Biochemist: A loop tyrosine, next to a lysine and an isoleucine, marks this site on the target, an HNH endonuclease. The binder is a helical minibinder of 65 residues.

Target: MIDIALKKLCRCGKVIDYNKRMCDECKNKYDKSKKESYKEYKKNRKDNREQKFYSSKEWIPVRDMVRRKYNNICLYSYYVNKEIKYCNVMHHIIELKENWDKRLDIDNLIPLSDKVHKIVHRAYDRSAKDKKEMQELLRELKRKYEKEFGTNLKS

Starting binder: MTIEELEENIEELEKMAEEFEKEIKELRKKGSKESKKQEKVYLKLYGKVMEKLEKLKQRLKELKQ

Folding the sequences together gives this model.
Amino acid sequence: MIDIALKKLCRCGKVIDYNKRMCDECKNKYDKSKKESYKEYKKNRKDNREQKFYSSKEWIPVRDMVRRKYNNICLYSYYVNKEIKYCNVMHHIIELKENWDKRLDIDNLIPLSDKVHKIVHRAYDRSAKDKKEMQELLRELKRKYEKEFGTNLKS
Amino acid sequence: MTIEELEENIEELEKMAEEFEKEIKELRKKGSKESKKQEKVYLKLYGKVMEKLEKLKQRLKELKQ
Repeated sequence: MIDIALKKLCRCGKVIDYNKRMCDECKNKYDKSKKESYKEYKKNRKDNREQKFYSSKEWIPVRDMVRRKYNNICLYSYYVNKEIKYCNVMHHIIELKENWDKRLDIDNLIPLSDKVHKIVHRAYDRSAKDKKEMQELLRELKRKYEKEFGTNLKS
Repeated sequence: MTIEELEENIEELEKMAEEFEKEIKELRKKGSKESKKQEKVYLKLYGKVMEKLEKLKQRLKELKQ
């Protein structure tokens, strides 16, 4: 036996079946709003985790050890610009948001000046190809330094 | 390069040379095998800074004649 369904008004004024919570249009808006709220929540959690990491007692000794390994200079300035500049930033070649597990990996760290750090980020933001090429360059700069100074230190 | 740009670069290199001198002094106090290795690297970098500094100072002198 099929009963005649009662009607009601959605909050937006559309006539809908009594057993529905909202019309399809309002349902879509609700679902979209929930999806966008979840995206914002995830973004804020990642930003908070990174802030805590940079002040953490596990990060600071690793950062300082890598900085000392490369004699406090920006490797990009040294090889690309032919200039000796102090490092101001320890850069993650594979970014924290890309792979959190590499956050303390010495092979993933390179000392840069603030100016160069901006150049690197611009390349990362331009395209996936430019990001990959910059990451390969940064790894090559580390290898060049090890070859020049690791081999030239005769003890 | 302008006189002003040259003076800025010289000042920056002088500061860096001073910081490298501090690092060398601290490494000499430690005296370990690893510290002596690091000292040699800093001495090489210091030499490069001083070489560049000499060239810029000579160029500044020429421009101010």

How are its mutations judged?

Structural biologist: Every structure and every effect on binding is computed from a model of the interface, and none is measured. Each trial mutates the running best. Residues I name above position 65 are the target's, and the rest are the binder's.

Biochemist: Does mutating glutamate 12 to arginine, glutamine 38 to serine and lysine 48 to alanine weaken or strengthen the grip?

Structural biologist: It greatly weakens the predicted grip. Originally, Glu12 on helix 1 forms a salt bridge with target Lys85, while on helix 2 Gln38 hydrogen-bonds to Asn71 and Lys48 rests against Ile84. The mutant cannot be placed reliably. Arginine may repel Lys85, but no single mutation can be blamed.

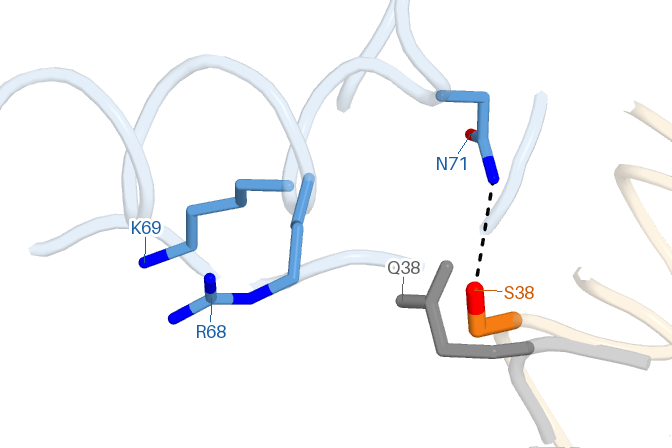
Glutamine 38 to serine, with the old side chain gray, the new one orange and target Arg68, Lys69 and Asn71 blue. The close-ups each come from a single predicted structure, whose polar contacts are dashed; a bond that most other predictions lack is treated as absent in the text.

Biochemist: Following glutamine 38 to tryptophan alone, how does the binder compare with the start?

Structural biologist: It is predicted to bind far worse, with no dependable placement. The bulky indole may not fit where glutamine's amide bonds to target Asn71.

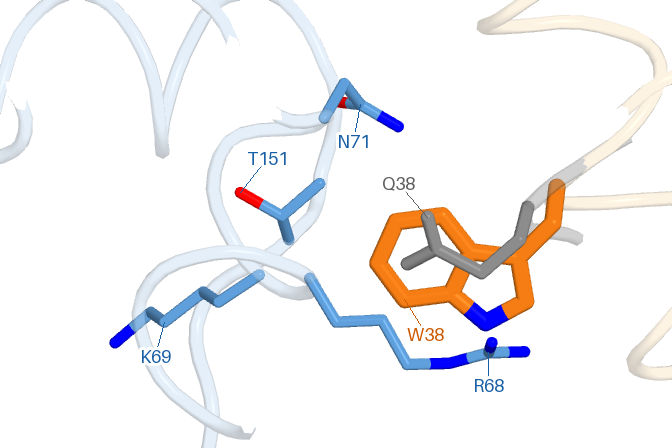
Glutamine 38 to tryptophan, near target Arg68, Lys69, Asn71 and Thr151.

Biochemist: What happens to affinity with glutamate 34 to histidine?

Structural biologist: Predicted affinity rises, and this becomes the running best. Neither residue at this helix 2 position keeps contact with the target. Nearby Lys37 gains a hydrogen bond to the backbone of target Gly150, so the benefit may be indirect.

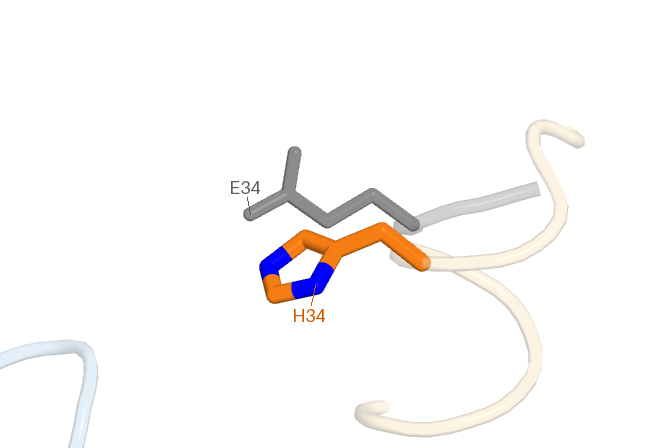
Glutamate 34 to histidine, with no target residue close enough to draw.

Biochemist: After lysine 15 to glutamate, glutamate 19 to aspartate and valine 41 to isoleucine, does it attach better?

Structural biologist: Yes, in the model, and all three carry forward. On helix 1, Glu15 grazes target Tyr86 where lysine had no steady partner, and Asp19 hydrogen-bonds to that tyrosine where glutamate lay against it. On helix 2, Ile41 keeps valine's contact with Phe149 but not Asn71. Phe20 leaves Ile73, and Tyr42 loses its bond to Asn72. The new bond may outweigh these losses, though the effects are inseparable.

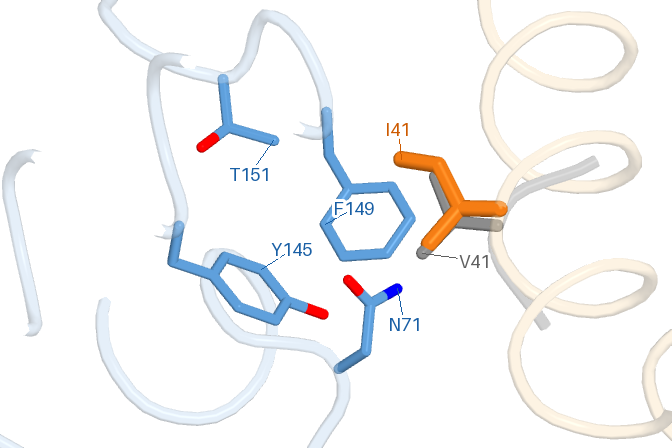
Valine 41 to isoleucine, among target Asn71, Tyr145, Phe149 and Thr151.

Biochemist: Are tyrosine 42 to glutamate and leucine 45 to asparagine likely to strengthen binding?

Structural biologist: No, they are expected to weaken it severely. Tyr42 and Leu45 seat helix 2 against target Asn71 and Tyr78, respectively. Neither replacement holds a contact, and the binder sits differently, suggesting that this face needs its aromatic and nonpolar surface.

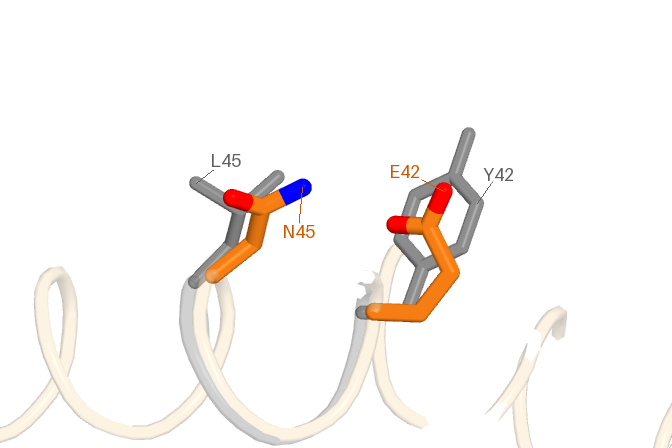
Leucine 45 to asparagine and tyrosine 42 to glutamate, with the old binder overlaid on the new pose and no target residue within drawing range.

Biochemist: Do phenylalanine 20 to methionine and leucine 45 to threonine tighten or loosen the grip?

Structural biologist: They loosen the computed grip sharply. Phe20's contact with target Ile84 and Leu45's with Tyr78 vanish without steady replacements, and the binder shifts. Lost hydrophobic packing is a plausible cause.

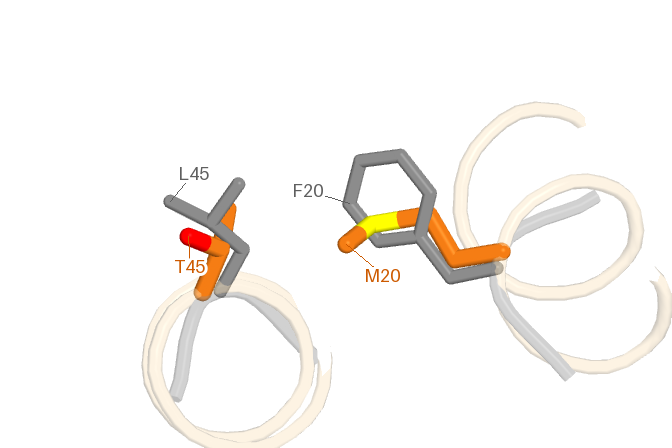
Leucine 45 to threonine and phenylalanine 20 to methionine, with the old binder overlaid on the new pose and no target residue near enough to show.

Biochemist: How do lysine 37 to arginine and isoleucine 41 to histidine compare with the running best?

Structural biologist: Predicted binding is comparable, and neither is kept. Arg37 loses the bond to target Gly150. His41 still lies against Phe149 and adds a hydrogen bond to its backbone, while Lys44 gains packing with Glu148 and Leu45 with Phe149. Gains and losses may cancel.

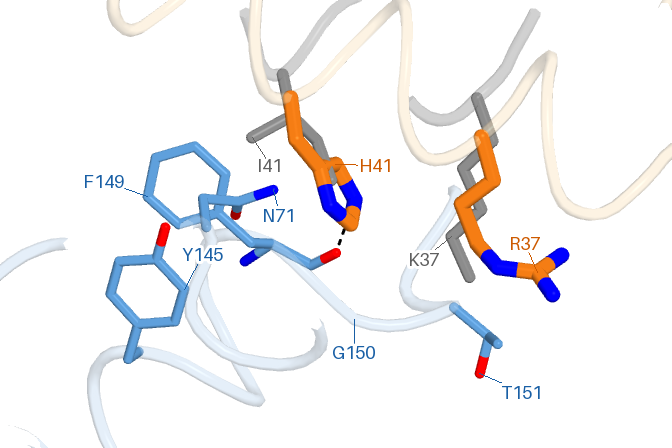
Isoleucine 41 to histidine and lysine 37 to arginine, near target Asn71, Tyr145, Phe149, Gly150 and Thr151.

Biochemist: What do glutamate 12 to methionine, glutamate 15 to tryptophan and lysine 37 to arginine do to affinity?

Structural biologist: Modelled affinity falls. Uncharged Met12 gives up the salt bridge to target Lys85, which may be the main cost. Trp15 only brushes Tyr86, as glutamate did. Arg37 bonds to Ser155 instead of Gly150, and Tyr42 regains its bond to Asn72.

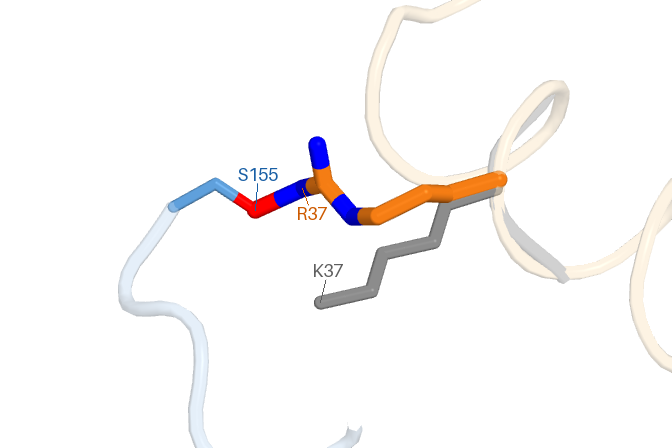
Lysine 37 to arginine beside target Ser155, with the old binder overlaid on the new pose.

Biochemist: With glutamate 15 to arginine, methionine 16 to leucine and lysine 44 to tryptophan, does it attach better?

Structural biologist: No, far less well, by prediction. Arg15 loses the light touch on target Tyr86, and Leu16 keeps methionine's contacts with Ile84 and Tyr86 but not Lys85. Trp44 still meets Phe149 but cannot replace lysine's salt bridge to Glu148. Asp19 also releases Tyr86, and Leu45 and Lys48 leave Tyr78. Restored contacts with Ile73 and Asn72 apparently cannot compensate.

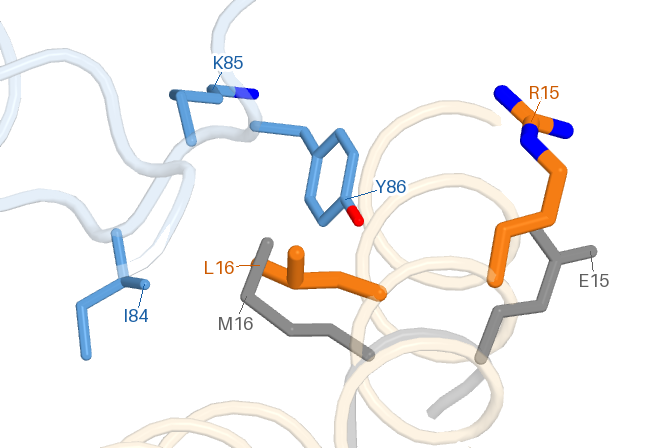
Methionine 16 to leucine and glutamate 15 to arginine, by target Ile84, Lys85 and Tyr86.

Biochemist: Are valine 49 to alanine and leucine 56 to tyrosine likely to strengthen binding?

Structural biologist: Yes, that is the prediction, and both join the running best. Ala49 only skims target Ile84, where valine packed. Further along helix 2, Tyr56 hydrogen-bonds to Glu83, whereas leucine had no steady partner, and Lys52 gains a bond to the Lys82 backbone. Tyrosine's reach and hydroxyl may extend the interface, though alanine could contribute too.

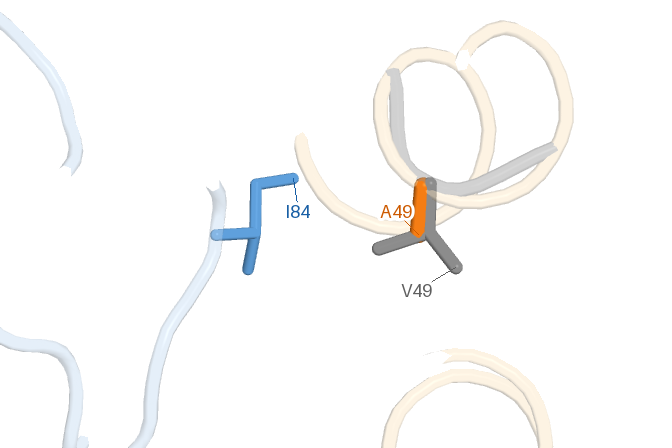
Valine 49 to alanine, beside target Ile84.

Biochemist: Does aspartate 19 to tryptophan weaken or strengthen the grip?

Structural biologist: It greatly weakens the modelled grip. Tryptophan lies against target Asn72 and Tyr86, but aspartate's hydrogen bond to Tyr86 disappears, as does Lys52's to Lys82. Bulk seems a poor substitute for that polar contact.

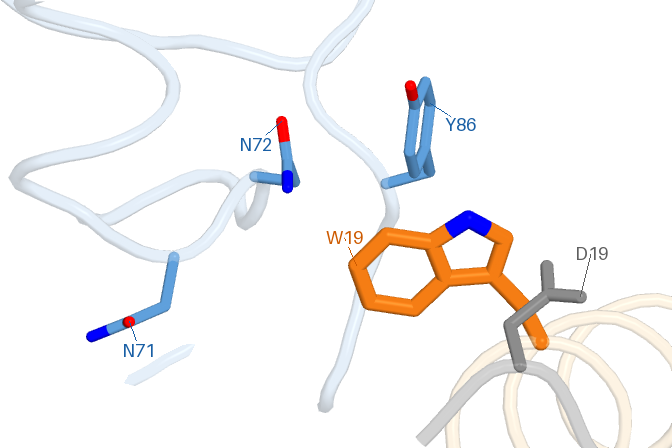
Aspartate 19 to tryptophan, near target Asn71, Asn72 and Tyr86.

Biochemist: Following asparagine 9 to threonine, how does binding compare?

Structural biologist: It is predicted to be comparable, so Asn9 stays. Its hydrogen bond from helix 1 to target Lys85 dwindles to a glancing contact, perhaps offset by a new salt bridge between Lys52 and Glu83.

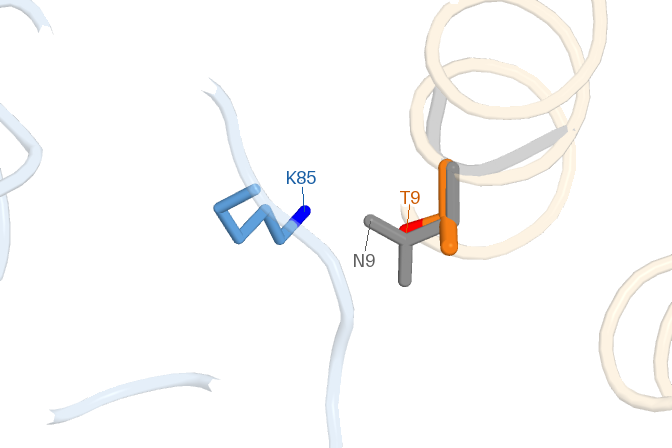
Asparagine 9 to threonine beside target Lys85, with the old binder overlaid on the new pose.

Biochemist: What happens to affinity with glutamate 11 to alanine and glutamate 15 to serine?

Structural biologist: Computed affinity rises, and both are kept. Position 11 has no steady contact either way. Ser15 nestles against target Tyr86, which glutamate only grazed, and hydrogen-bonds to it through both side chain and backbone. Glu12 gains packing and a bond to the Tyr86 backbone, and Met16's backbone bonds to that tyrosine too. A small residue may let helix 1 settle closer, although serine is not tested alone.

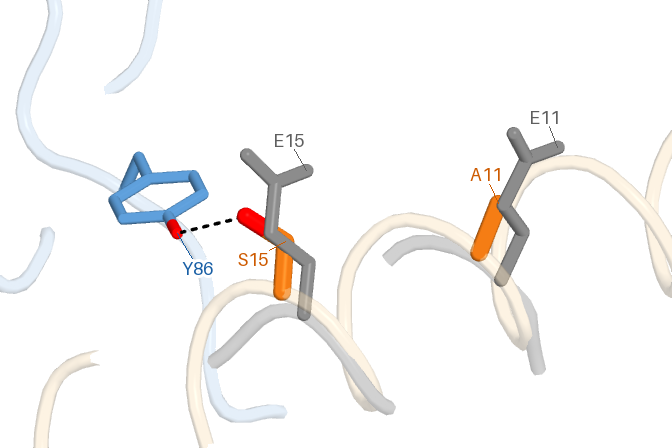
Glutamate 15 to serine and glutamate 11 to alanine, with target Tyr86.

Biochemist: After glutamate 12 to aspartate, does it attach better?

Structural biologist: No, it is predicted to attach less well. Glu12 bridges to target Lys85 and holds Tyr86, whereas Asp12 scarcely reaches Lys85. Ser15 also loses its hold on Tyr86. The charge is unchanged, so length appears to matter.

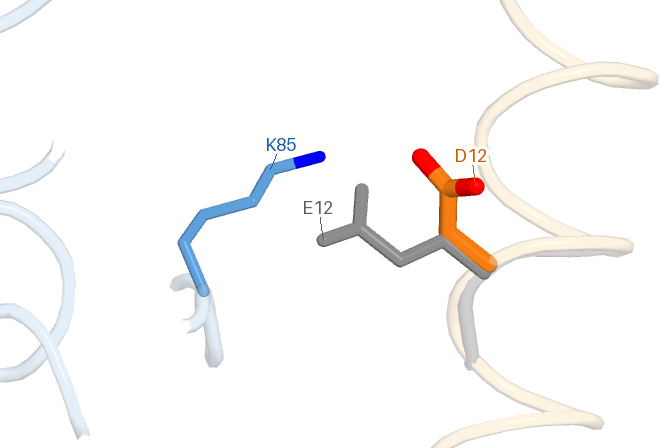
Glutamate 12 to aspartate beside target Lys85, with the old binder overlaid on the new pose.

Biochemist: Is tyrosine 42 to phenylalanine likely to strengthen binding?

Structural biologist: No, it is predicted to be neutral, and tyrosine stays. Both rings rest against target Asn71, suggesting that the hydroxyl is dispensable.

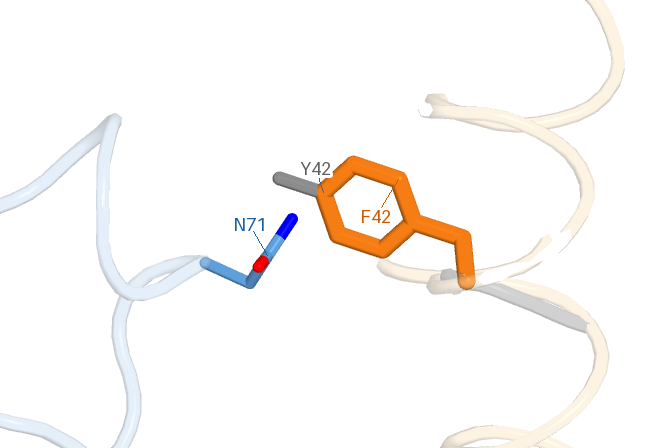
Tyrosine 42 to phenylalanine, beside target Asn71.

Biochemist: Do lysine 48 to tyrosine and lysine 52 to tyrosine tighten or loosen the grip?

Structural biologist: They loosen the predicted grip drastically. Tyr48 keeps the contact with target Tyr78 and adds Ile84. Tyr52 lies against Lys82 and retains the bond to its backbone, but forfeits the running best's salt bridge to Glu83. Tyr56's bond to Glu83 and Ser15's packing on Tyr86 also go. Extra aromatic contact apparently cannot repay those losses.

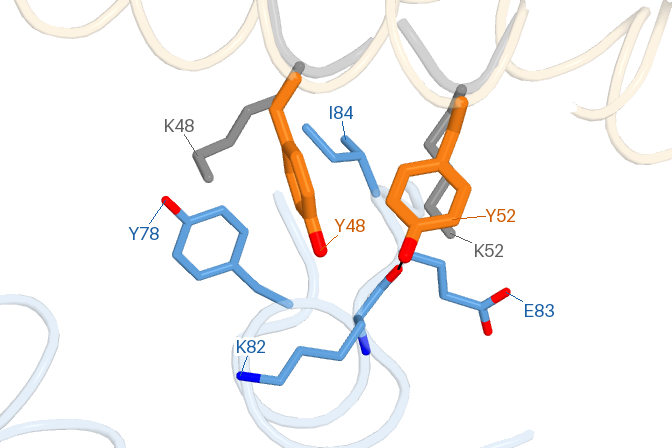
Lysines 48 and 52 to tyrosine, near target Tyr78, Lys82, Glu83 and Ile84.

Biochemist: Following glutamate 12 to glutamine, leucine 45 to asparagine and lysine 52 to alanine, how does the binder compare?

Structural biologist: It is expected to bind far worse, and its placement is too uncertain to read contacts from. The mutations remove the charges that pair with target Lys85 and Glu83, plus the leucine against Asn71 and Tyr78. Any of these could contribute.

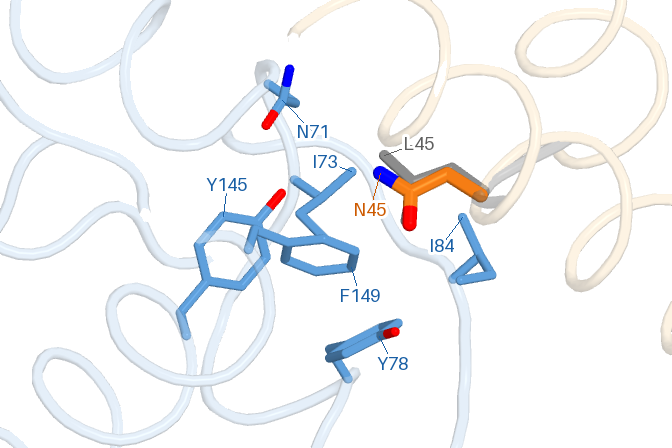
Leucine 45 to asparagine, with the variant overlaid on the earlier pose, among target Asn71, Ile73, Tyr78, Ile84, Tyr145 and Phe149.

Biochemist: Which design is best overall?

Structural biologist: The one carrying Ala11, Ser15, Asp19, His34, Ile41, Ala49 and Tyr56. It is predicted to bind far better than the start, with a confidently modelled interface.

Its sequence: MTIEELEENIAELESMAEDFEKEIKELRKKGSKHSKKQEKIYLKLYGKAMEKLEKYKQRLKELKQ

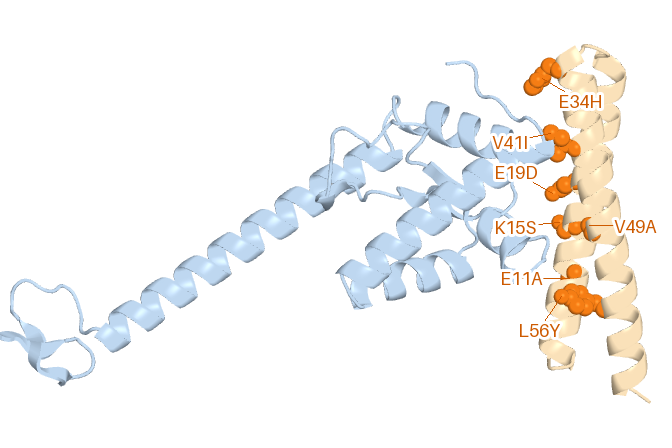
The final complex, with the target pale blue, the binder pale orange and side chains that differ from the start as orange spheres.

Biochemist: What does this target want from a binder?

Structural biologist: On helix 1, the predictions favor a close fit to the target's Ile84 to Tyr86 loop. That means full-length glutamate at 12 for Lys85, small hydrogen-bonding residues at 15 and 19 for Tyr86, and hydrophobic Met16 and Phe20 over Ile84.

On helix 2, they favor Gln38 and an aromatic ring at 42 for Asn71, Ile41 against Phe149, and Leu45 and Lys48 against Tyr78. Lys44 pairs with Glu148, while Lys52 and Tyr56 hold Glu83.

They disfavor tryptophan at 19 or 38 and a shorter acid at 12. Polar replacements for Leu45 and removal of the salt-bridging charges also look best avoided, though that evidence comes from combined mutations.